# Antibody Fv variants against a thiamine-binding protein domain-containing protein from Actinomycetota

Target sequence: MIRVEFTIEPFIEGRPGPHVLAAIAAVESHGLTVEFGPFASEFRADDPTVFSAVSSLISEAYGNGATHVNIHLEKVAS

Starting heavy (HC) and light (LC) chains, each numbered sequentially: VH: QVQLVQSGAEVKKPGASVKVSCKASGYTSTTYILNWMRQAPGQGLEWMGWIFSGFGKTTYADKFQGRVTFTLDTSISTAYMELSRLRSDDTAVYYCAREALIDGFLLIDYWGQGTLVTVSS VL: DVVMTQSPLSLPVTLGQPASISCRSSQSLLASNGNTQLHWYLQKPGQSPQLLIYLVSNRASGVPDRFSGSGSGTDFTLKISRVEAEDVGVYYCMQELQGRFTFGQGTKLEIK

A model of the two together, with the target as the first chain:
């Protein structure tokens, strides 16, 4: 089980941008739910699903105006 | 297909509050931006603000700040707009509209059918 | 807030003739990402508004090529090369700087 935490720049005050919504939609298309934290978004899945979802997340973010994608991956107990 | 279905027409007295619902169907994403607009009889469109499904984050147009509240009930895919301290010039058709991603841009594209709110003594 | 001013507010047009609608903003709509944040909506009689043109000149899906948009900075134009009966309705320009939206007053297009 891997926990993924991510942020996507540019930050838009009080408003998610197209890069953020596209990235979240990419993760959700893998059957996952994105949880929103005060500083970052996160999701959890098994290793193969995480690798696929993160690849899609990065691709959709940069394809929709992202300048930076910050990702933290942490192995967690299942 | 995406559909936004709003609650029925309402008649209110000055000073009361109204709560309009907007239910999404045919749309599987839980992550969206929902805008609220209104249109007084014979007048143009006026933007009231939006809500982001993440944390229920909101932005209100300055004119409505302090009188309008947007909320979500994600368990039934329904958003709400509540307008308080109603006056006769709040008589309007109220619309919800979702932003859609079109060619890499977020644009207001899917609109509800509108809800007539009449404020009269 | 950014003020959007449309002219004319009423536009009677003979079928098959061209139509032109002007929209002016109180400040430049050029955003820091290089896009000009000006869109056009059409509200046909008895319907909810629908997206017509986005980012000045891009036609939304299903919009006929007789519709075109142009402009920059603070001055924008929507043109219809040959008006058809289905084009009747109220046309709105809308700006979206800094996640905030403002509509013009609307231009009512009618067949005379």
């Amino acid at each position: 089980m891997i926990r993924v935490e991510f942020t996507i720049e540019p930050f838009i005050e009080g408003r998610p941008g197209p890069h953020v919504l596209a990235a979240i939609a990419a993760v959700e298309s893998h059957g996952l739910t994105v949880e929103f934290g005060p500083f970052a978004s996160e999701f959890r899945a098994d290793d193969p699903t995480v690798f696929s979802a993160v690849s899609s997340l990065i691709s959709e973010a940069y394809g929709n105006g992202a300048t930076h994608v910050n990702i933290h991956l942490e192995k967690v107990a299942s | 297909q995406v559909q936004l279905v709003q609650s029925g027409a309402e008649v209110k007295k000055p000073g009361a509050s109204v709560k309009v619902s907007c239910k999404a169907s045919g749309y599987t994403s839980t992550t969206y931006i929902l805008n609220w607009m209104r249109q007084a009889p014979g007048q143009g469109l006026e933007w009231m603000g939006w809500i982001f499904s993440g944390f229920g984050k909101t932005t209100y147009a300055d004119k409505f700040q302090g009188r309008v509240t947007f909320t979500l009930d994600t368990s039934i895919s329904t958003a709400y707009m509540e307008l308080s301290r109603l006056r006769s010039d709040d008589t309007a058709v109220y619309y919800c509209a979702r932003e859609a991603l079109i060619d890499g841009f977020l644009l207001i594209d899917y609109w509800g059918q509108g809800t007539l709110v009449t404020v009269s003594s | 807030d950014v003020v959007m001013t449309q002219s004319p507010l009423s536009l009677p047009v003979t079928l098959g003739q061209p139509a032109s609608i002007s929209c002016r903003s109180s400040q430049s709509l050029l955003a820091s990402n290089g896009n000009t944040q000006l869109h056009w909506y059409l509200q046909k009689p008895g319907q909810s508004p629908q997206l017509l043109i986005y980012l000045v000149s891009n036609r939304a899906s299903g919009v006929p090529d007789r519709f075109s948009g142009s402009g920059s900075g603070t001055d924008f134009t929507l043109k219809i090369s040959r008006v058809e009966a289905e084009d009747v309705g109220v046309y709105y320009c809308m700006q979206e700087l800094q996640g905030r939206f403002t509509f013009g007053q609307g231009t009512k297009l009618e067949i005379k």

All structures and binding outcomes here are computed, not measured.

## 1. HC L101→I

The predicted binding verdict for HC L101→I is worse. In the starting design, which remains the parent, this CDR-H3 leucine rests against target P18 and A22. The mutant cannot be placed reliably. Isoleucine branches nearer the backbone, which may not suit the loop as it stands.

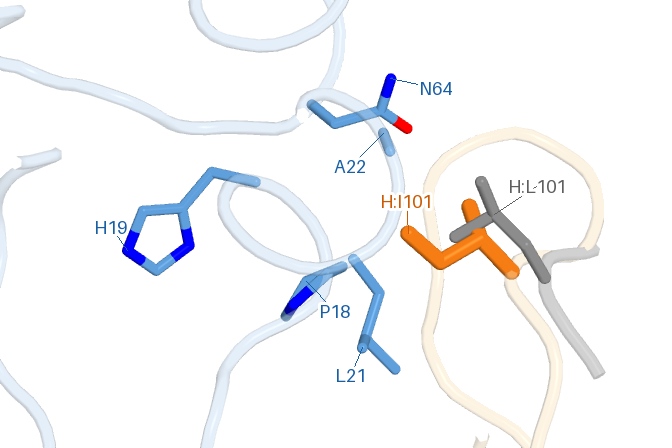
HC L101→I overlaid on the parent's pose, with the old side chain gray, the new orange, and target P18, H19, L21, A22 and N64 blue. Each close-up shows one of several predicted models, with close polar atoms joined by dashes; only those that persist from model to model count as bonds in the text.

## 2. HC F52→L

For HC F52→L, the computed call is no real difference, so the parent stays. Both side chains cover target P16 and F36, suggesting that an aliphatic group can serve this nonpolar patch. Elsewhere, the HC T30 backbone gains a hydrogen bond to target E28.

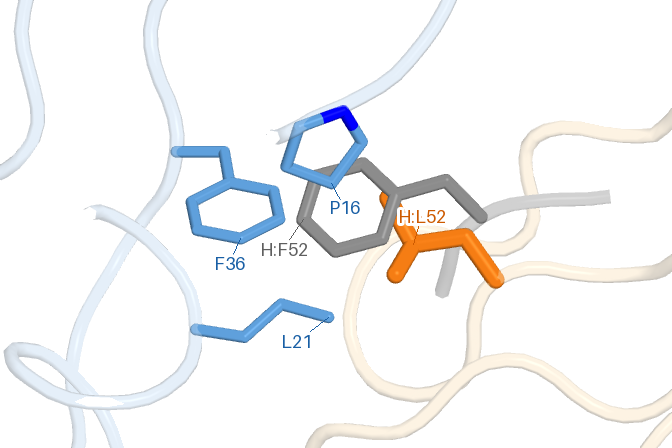
HC F52→L with target P16, L21 and F36.

## 3. HC I33→L

Under HC I33→L, predicted affinity drops sharply, and the mutation is discarded. The CDR-H1 isoleucine sits against target P16 and L21, while the leucine variant has no dependable pose. Since the two are similarly hydrophobic, shape probably matters here.

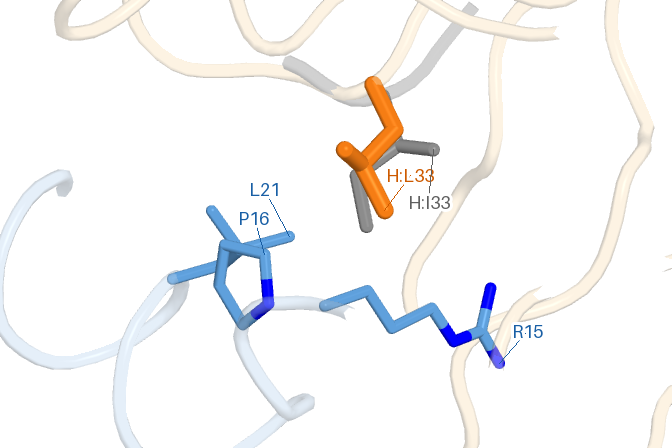
HC I33→L with target R15, P16 and L21.

## 4. HC F105→T

The HC F105→T change increases modelled affinity and gives a new parent. Phenylalanine only grazes target P18, and threonine makes no lasting contact. The pose shifts, so removing the bulky ring may let CDR-H3 settle better, although the contacts alone do not explain the gain.

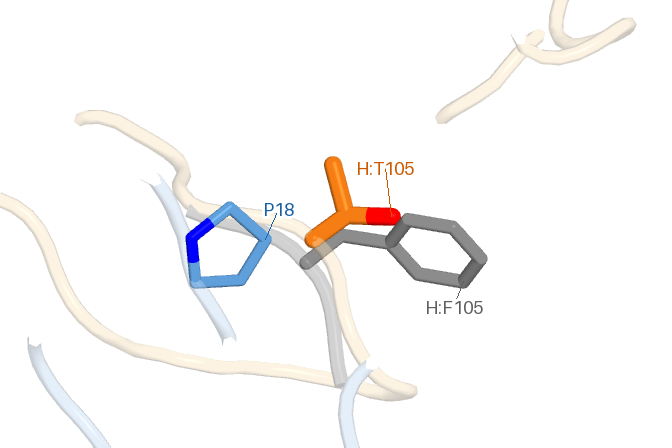
HC F105→T with target P18.

## 5. HC I33→D and LC G99→E

Together, HC I33→D and LC G99→E are expected to lower affinity greatly, and neither is kept. In the parent, HC I33 contacts target R15, P16 and L21, and LC G99 brushes R15. The mutant's placement is uncertain. Putting a charge against nonpolar P16 and L21 is a plausible cost, but the two effects cannot be separated.

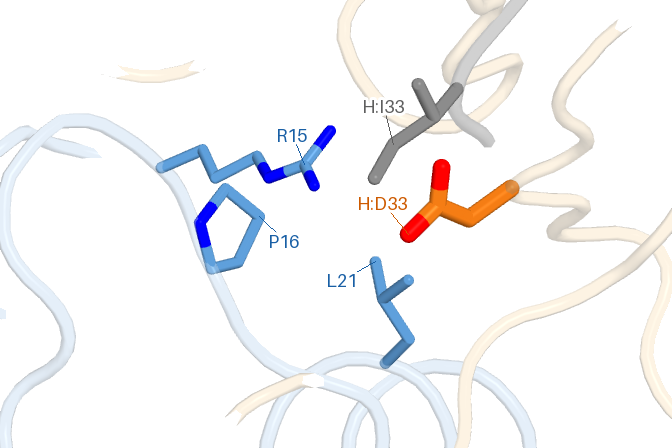
HC I33→D with target R15, P16 and L21.

## 6. HC W50→D

If HC W50→D is introduced, the forecast is impaired binding, so tryptophan stays. Its ring lies against target R15. Aspartate forms a salt bridge with that arginine instead, and the pose moves. The added charge pair apparently cannot replace broad aromatic packing.

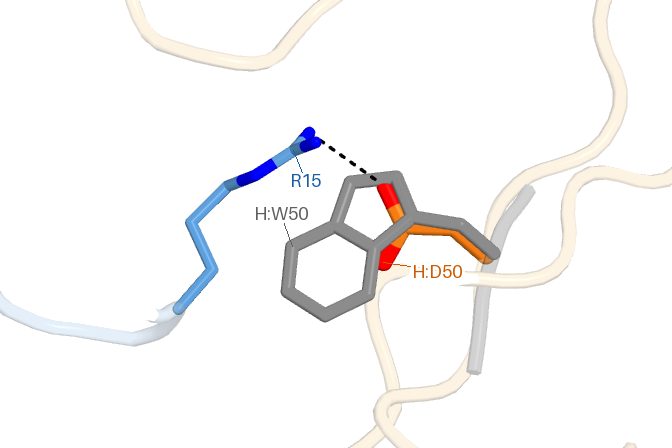
HC W50→D with target R15.

## 7. HC T31→W and HC E99→Y

The predicted verdict for HC T31→W with HC E99→Y is much worse binding, and both are dropped. The parent's T31 touches target I24, and its E99 forms a salt bridge with target R15. No trustworthy pose emerges for the mutant. Crowding by tryptophan, loss of the charge pair, or both could be responsible.

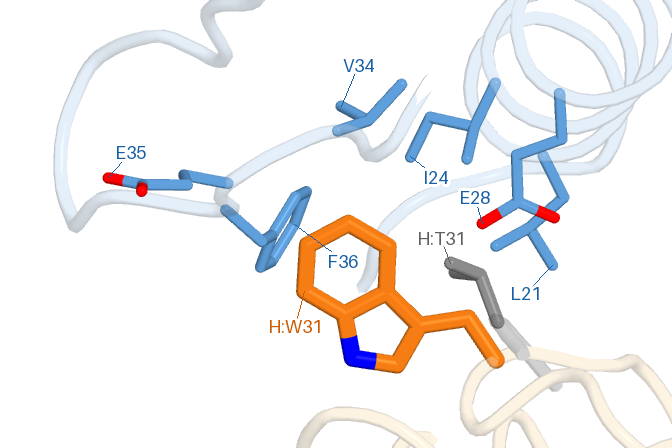
HC T31→W with target L21, I24, E28, V34, E35 and F36.

## 8. HC L101→I and HC G104→A

For HC L101→I with HC G104→A, the computed call is better binding, and both enter the parent. In a shifted pose, I101 keeps leucine's contacts with target P18 and A22 and adds L21. A104 settles against target N64, where glycine only skims P18 and N64.

Isoleucine alone is unfavorable in step 1, so its effect may depend on the surrounding loop, which now includes HC A104 and T105. Neither mutation can take sole credit.

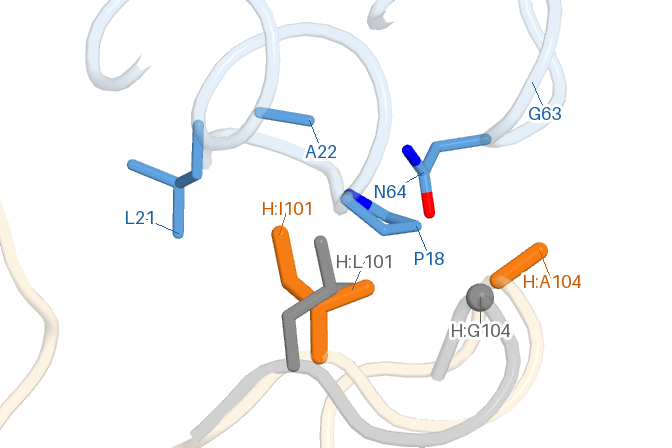
HC L101→I and HC G104→A with target P18, L21, A22, G63 and N64.

## 9. HC T30→K

Under HC T30→K, predicted affinity goes up, and the variant becomes the parent. Threonine hydrogen-bonds to target E28, and lysine does so through its backbone. HC F52 also picks up contact with target F36. A positive charge near E28 may help, though no salt bridge appears.

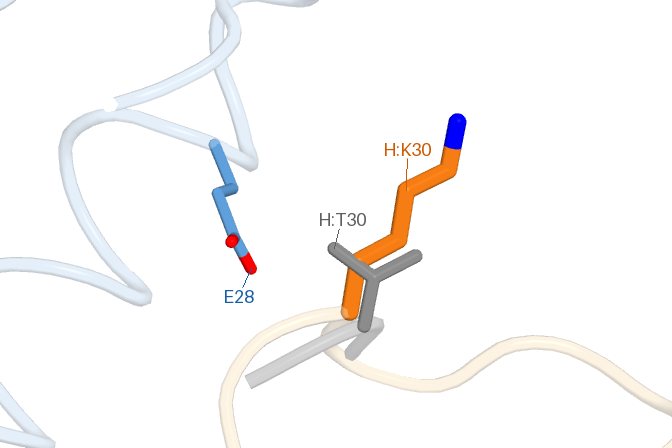
HC T30→K with target E28.

## 10. HC A104→L

The HC A104→L change decreases modelled affinity and is not retained. Both residues lean on target N64, so the larger side chain finds no new partner. Space beside this helical residue may suit a methyl group better.

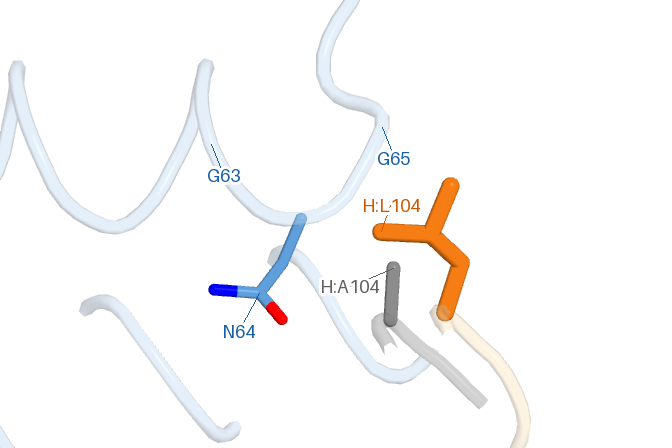
HC A104→L with target G63, N64 and G65.

## 11. HC E99→D

HC E99→D is expected to lower affinity, so glutamate stays. The salt bridge to target R15 survives, but HC F52 loses contact with target F36. The shorter acid may reach the arginine only at some cost to packing elsewhere.

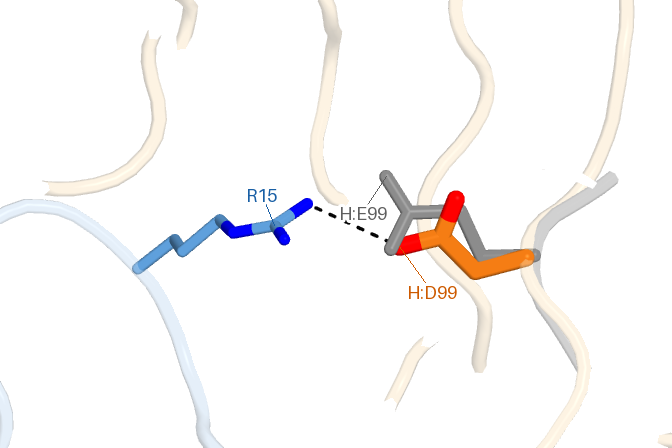
HC E99→D with target R15.

## 12. LC N33→D

If LC N33→D is introduced, the forecast is essentially unchanged binding, and the parent stands. Neither residue at this CDR-L1 position engages the target consistently. The contact between HC F52 and target F36 disappears here too, so its loss alone is unlikely to explain step 11.

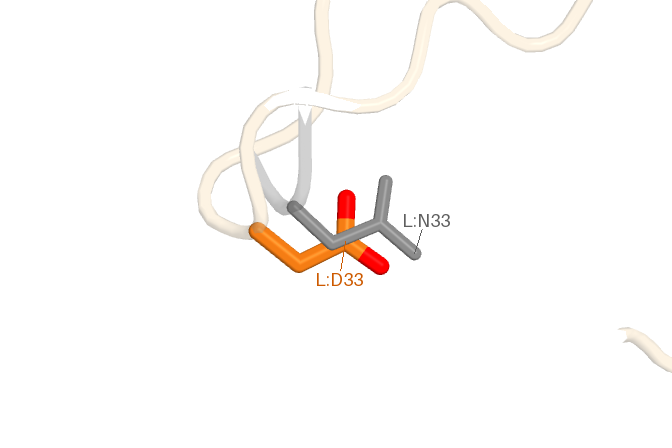
LC N33→D, with no target residue near enough to draw.

## 13. LC G99→Y

The predicted binding verdict for LC G99→Y is about steady, and glycine is retained. Glycine scarcely reaches target R15, whereas tyrosine lies against both I12 and R15. HC F52 meanwhile loses target L21, so the gains and losses may cancel.

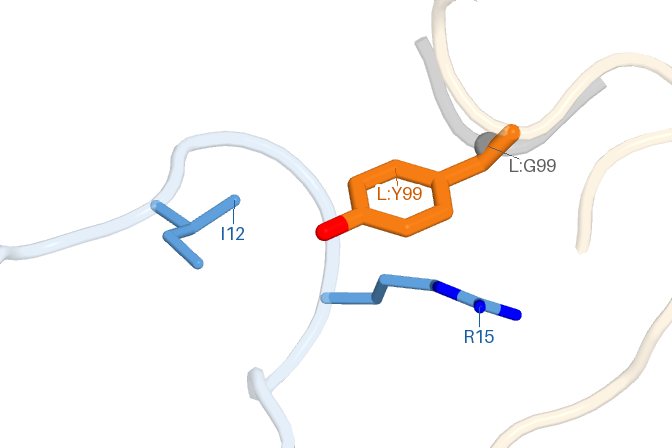
LC G99→Y with target I12 and R15.

## 14. HC L106→K

For HC L106→K, the computed call is far weaker binding, and leucine stays. Lysine preserves the contacts with target G17, P18 and L21 and adds a hydrogen bond to the P16 backbone. However, it brings a positive charge close to target R15. Repulsion and the cost of burying that charge probably outweigh the new bond.

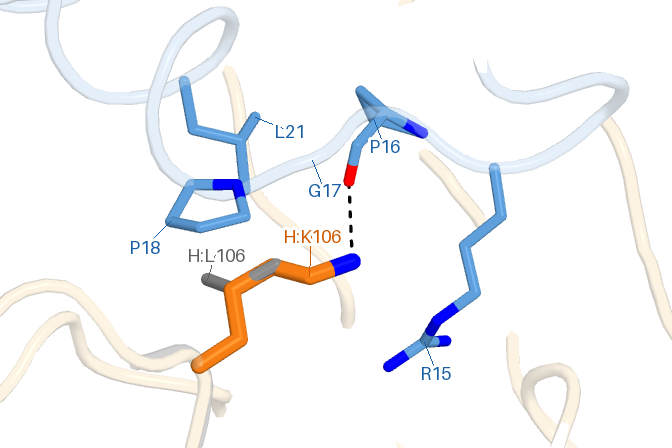
HC L106→K with target R15, P16, G17, P18 and L21.

## 15. HC K57→G

Under HC K57→G, predicted affinity holds roughly steady, and the parent is unchanged. Lysine touches target G14, while glycine has no stable partner, suggesting that this contact contributes little.

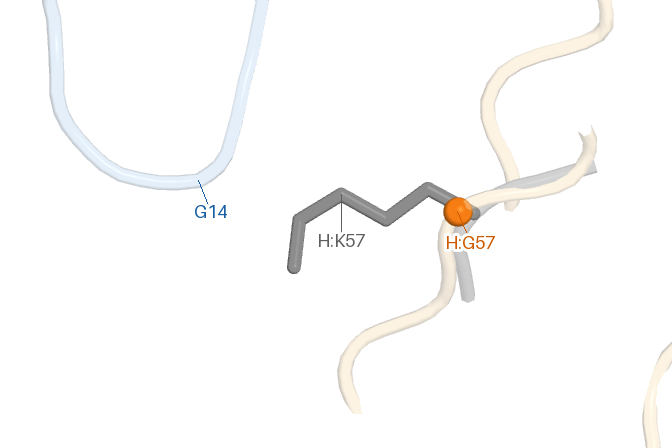
HC K57→G with target G14.

## 16. HC I33→W

The HC I33→W change greatly decreases modelled affinity and is discarded. Tryptophan still meets target P16, hydrogen-bonds to its backbone and reaches R15, but gives up isoleucine's contact with L21. HC K57 also loses target G14. As in step 3, the site appears to favor isoleucine's particular shape.

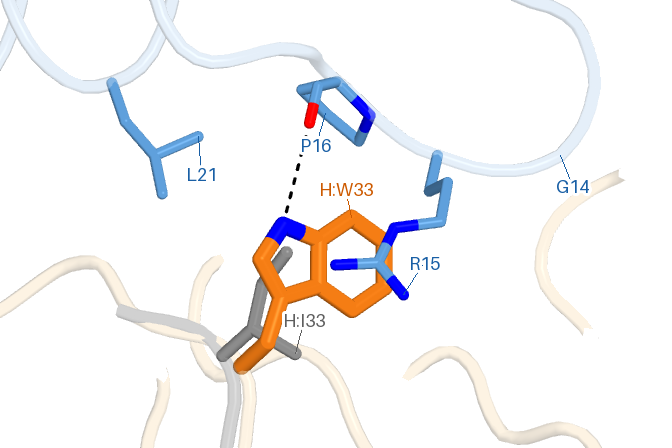
HC I33→W with target G14, R15, P16 and L21.

## 17. HC T31→N and HC A104→G

Together, HC T31→N and HC A104→G are expected to lower affinity steeply, and neither is kept. T31 rests on target I24 and F36 and hydrogen-bonds to E28 through both backbone and side chain. Asparagine retains only the I24 contact. Glycine trades alanine's packing against target N64 for glancing contact with P18 and N64. Either loss could contribute.

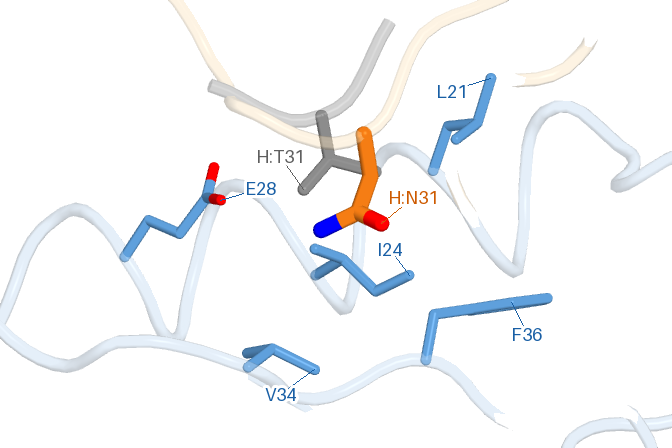
HC T31→N with target L21, I24, E28, V34 and F36.

## Resulting design

The best design is the variant from step 9, carrying HC T30→K, L101→I, G104→A and F105→T. It is predicted to bind far better than the start, and its interface is modelled with confidence.

Final sequences: VH: QVQLVQSGAEVKKPGASVKVSCKASGYTSKTYILNWMRQAPGQGLEWMGWIFSGFGKTTYADKFQGRVTFTLDTSISTAYMELSRLRSDDTAVYYCAREAIIDATLLIDYWGQGTLVTVSS VL: DVVMTQSPLSLPVTLGQPASISCRSSQSLLASNGNTQLHWYLQKPGQSPQLLIYLVSNRASGVPDRFSGSGSGTDFTLKISRVEAEDVGVYYCMQELQGRFTFGQGTKLEIK

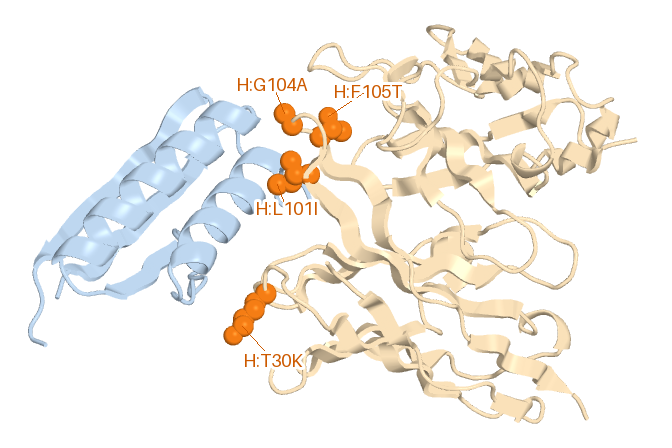
The whole final complex, with the target pale blue, the binder pale orange and side chains that differ from the start as orange spheres.

## What this target wants from a binder

The predictions favor a heavy-chain interface with closely fitted nonpolar side chains over target P16, P18, L21 and A22. HC I33 appears especially demanding, as both leucine and tryptophan fare much worse. HC L106 is best left hydrophobic, and HC I101 is supported only alongside a small A104 and T105. HC F52 and F55 cover target F36, with leucine tolerated at position 52.

Two charged target residues appear to anchor this patch. R15 is best served by the full reach of HC E99 and the aromatic ring of HC W50. E28 takes hydrogen bonds from HC S29, K30 and T31, the last of which also covers target I24 and F36.

The predictions argue against a positive charge near target R15, an acid in place of HC W50, and bulky residues at HC 104 or 105. HC K57, LC N33 and LC G99 tolerate the single mutations tried. Extra contacts are not enough in themselves: new salt bridges or hydrogen bonds bring no predicted benefit here when they cost good packing or introduce a like charge.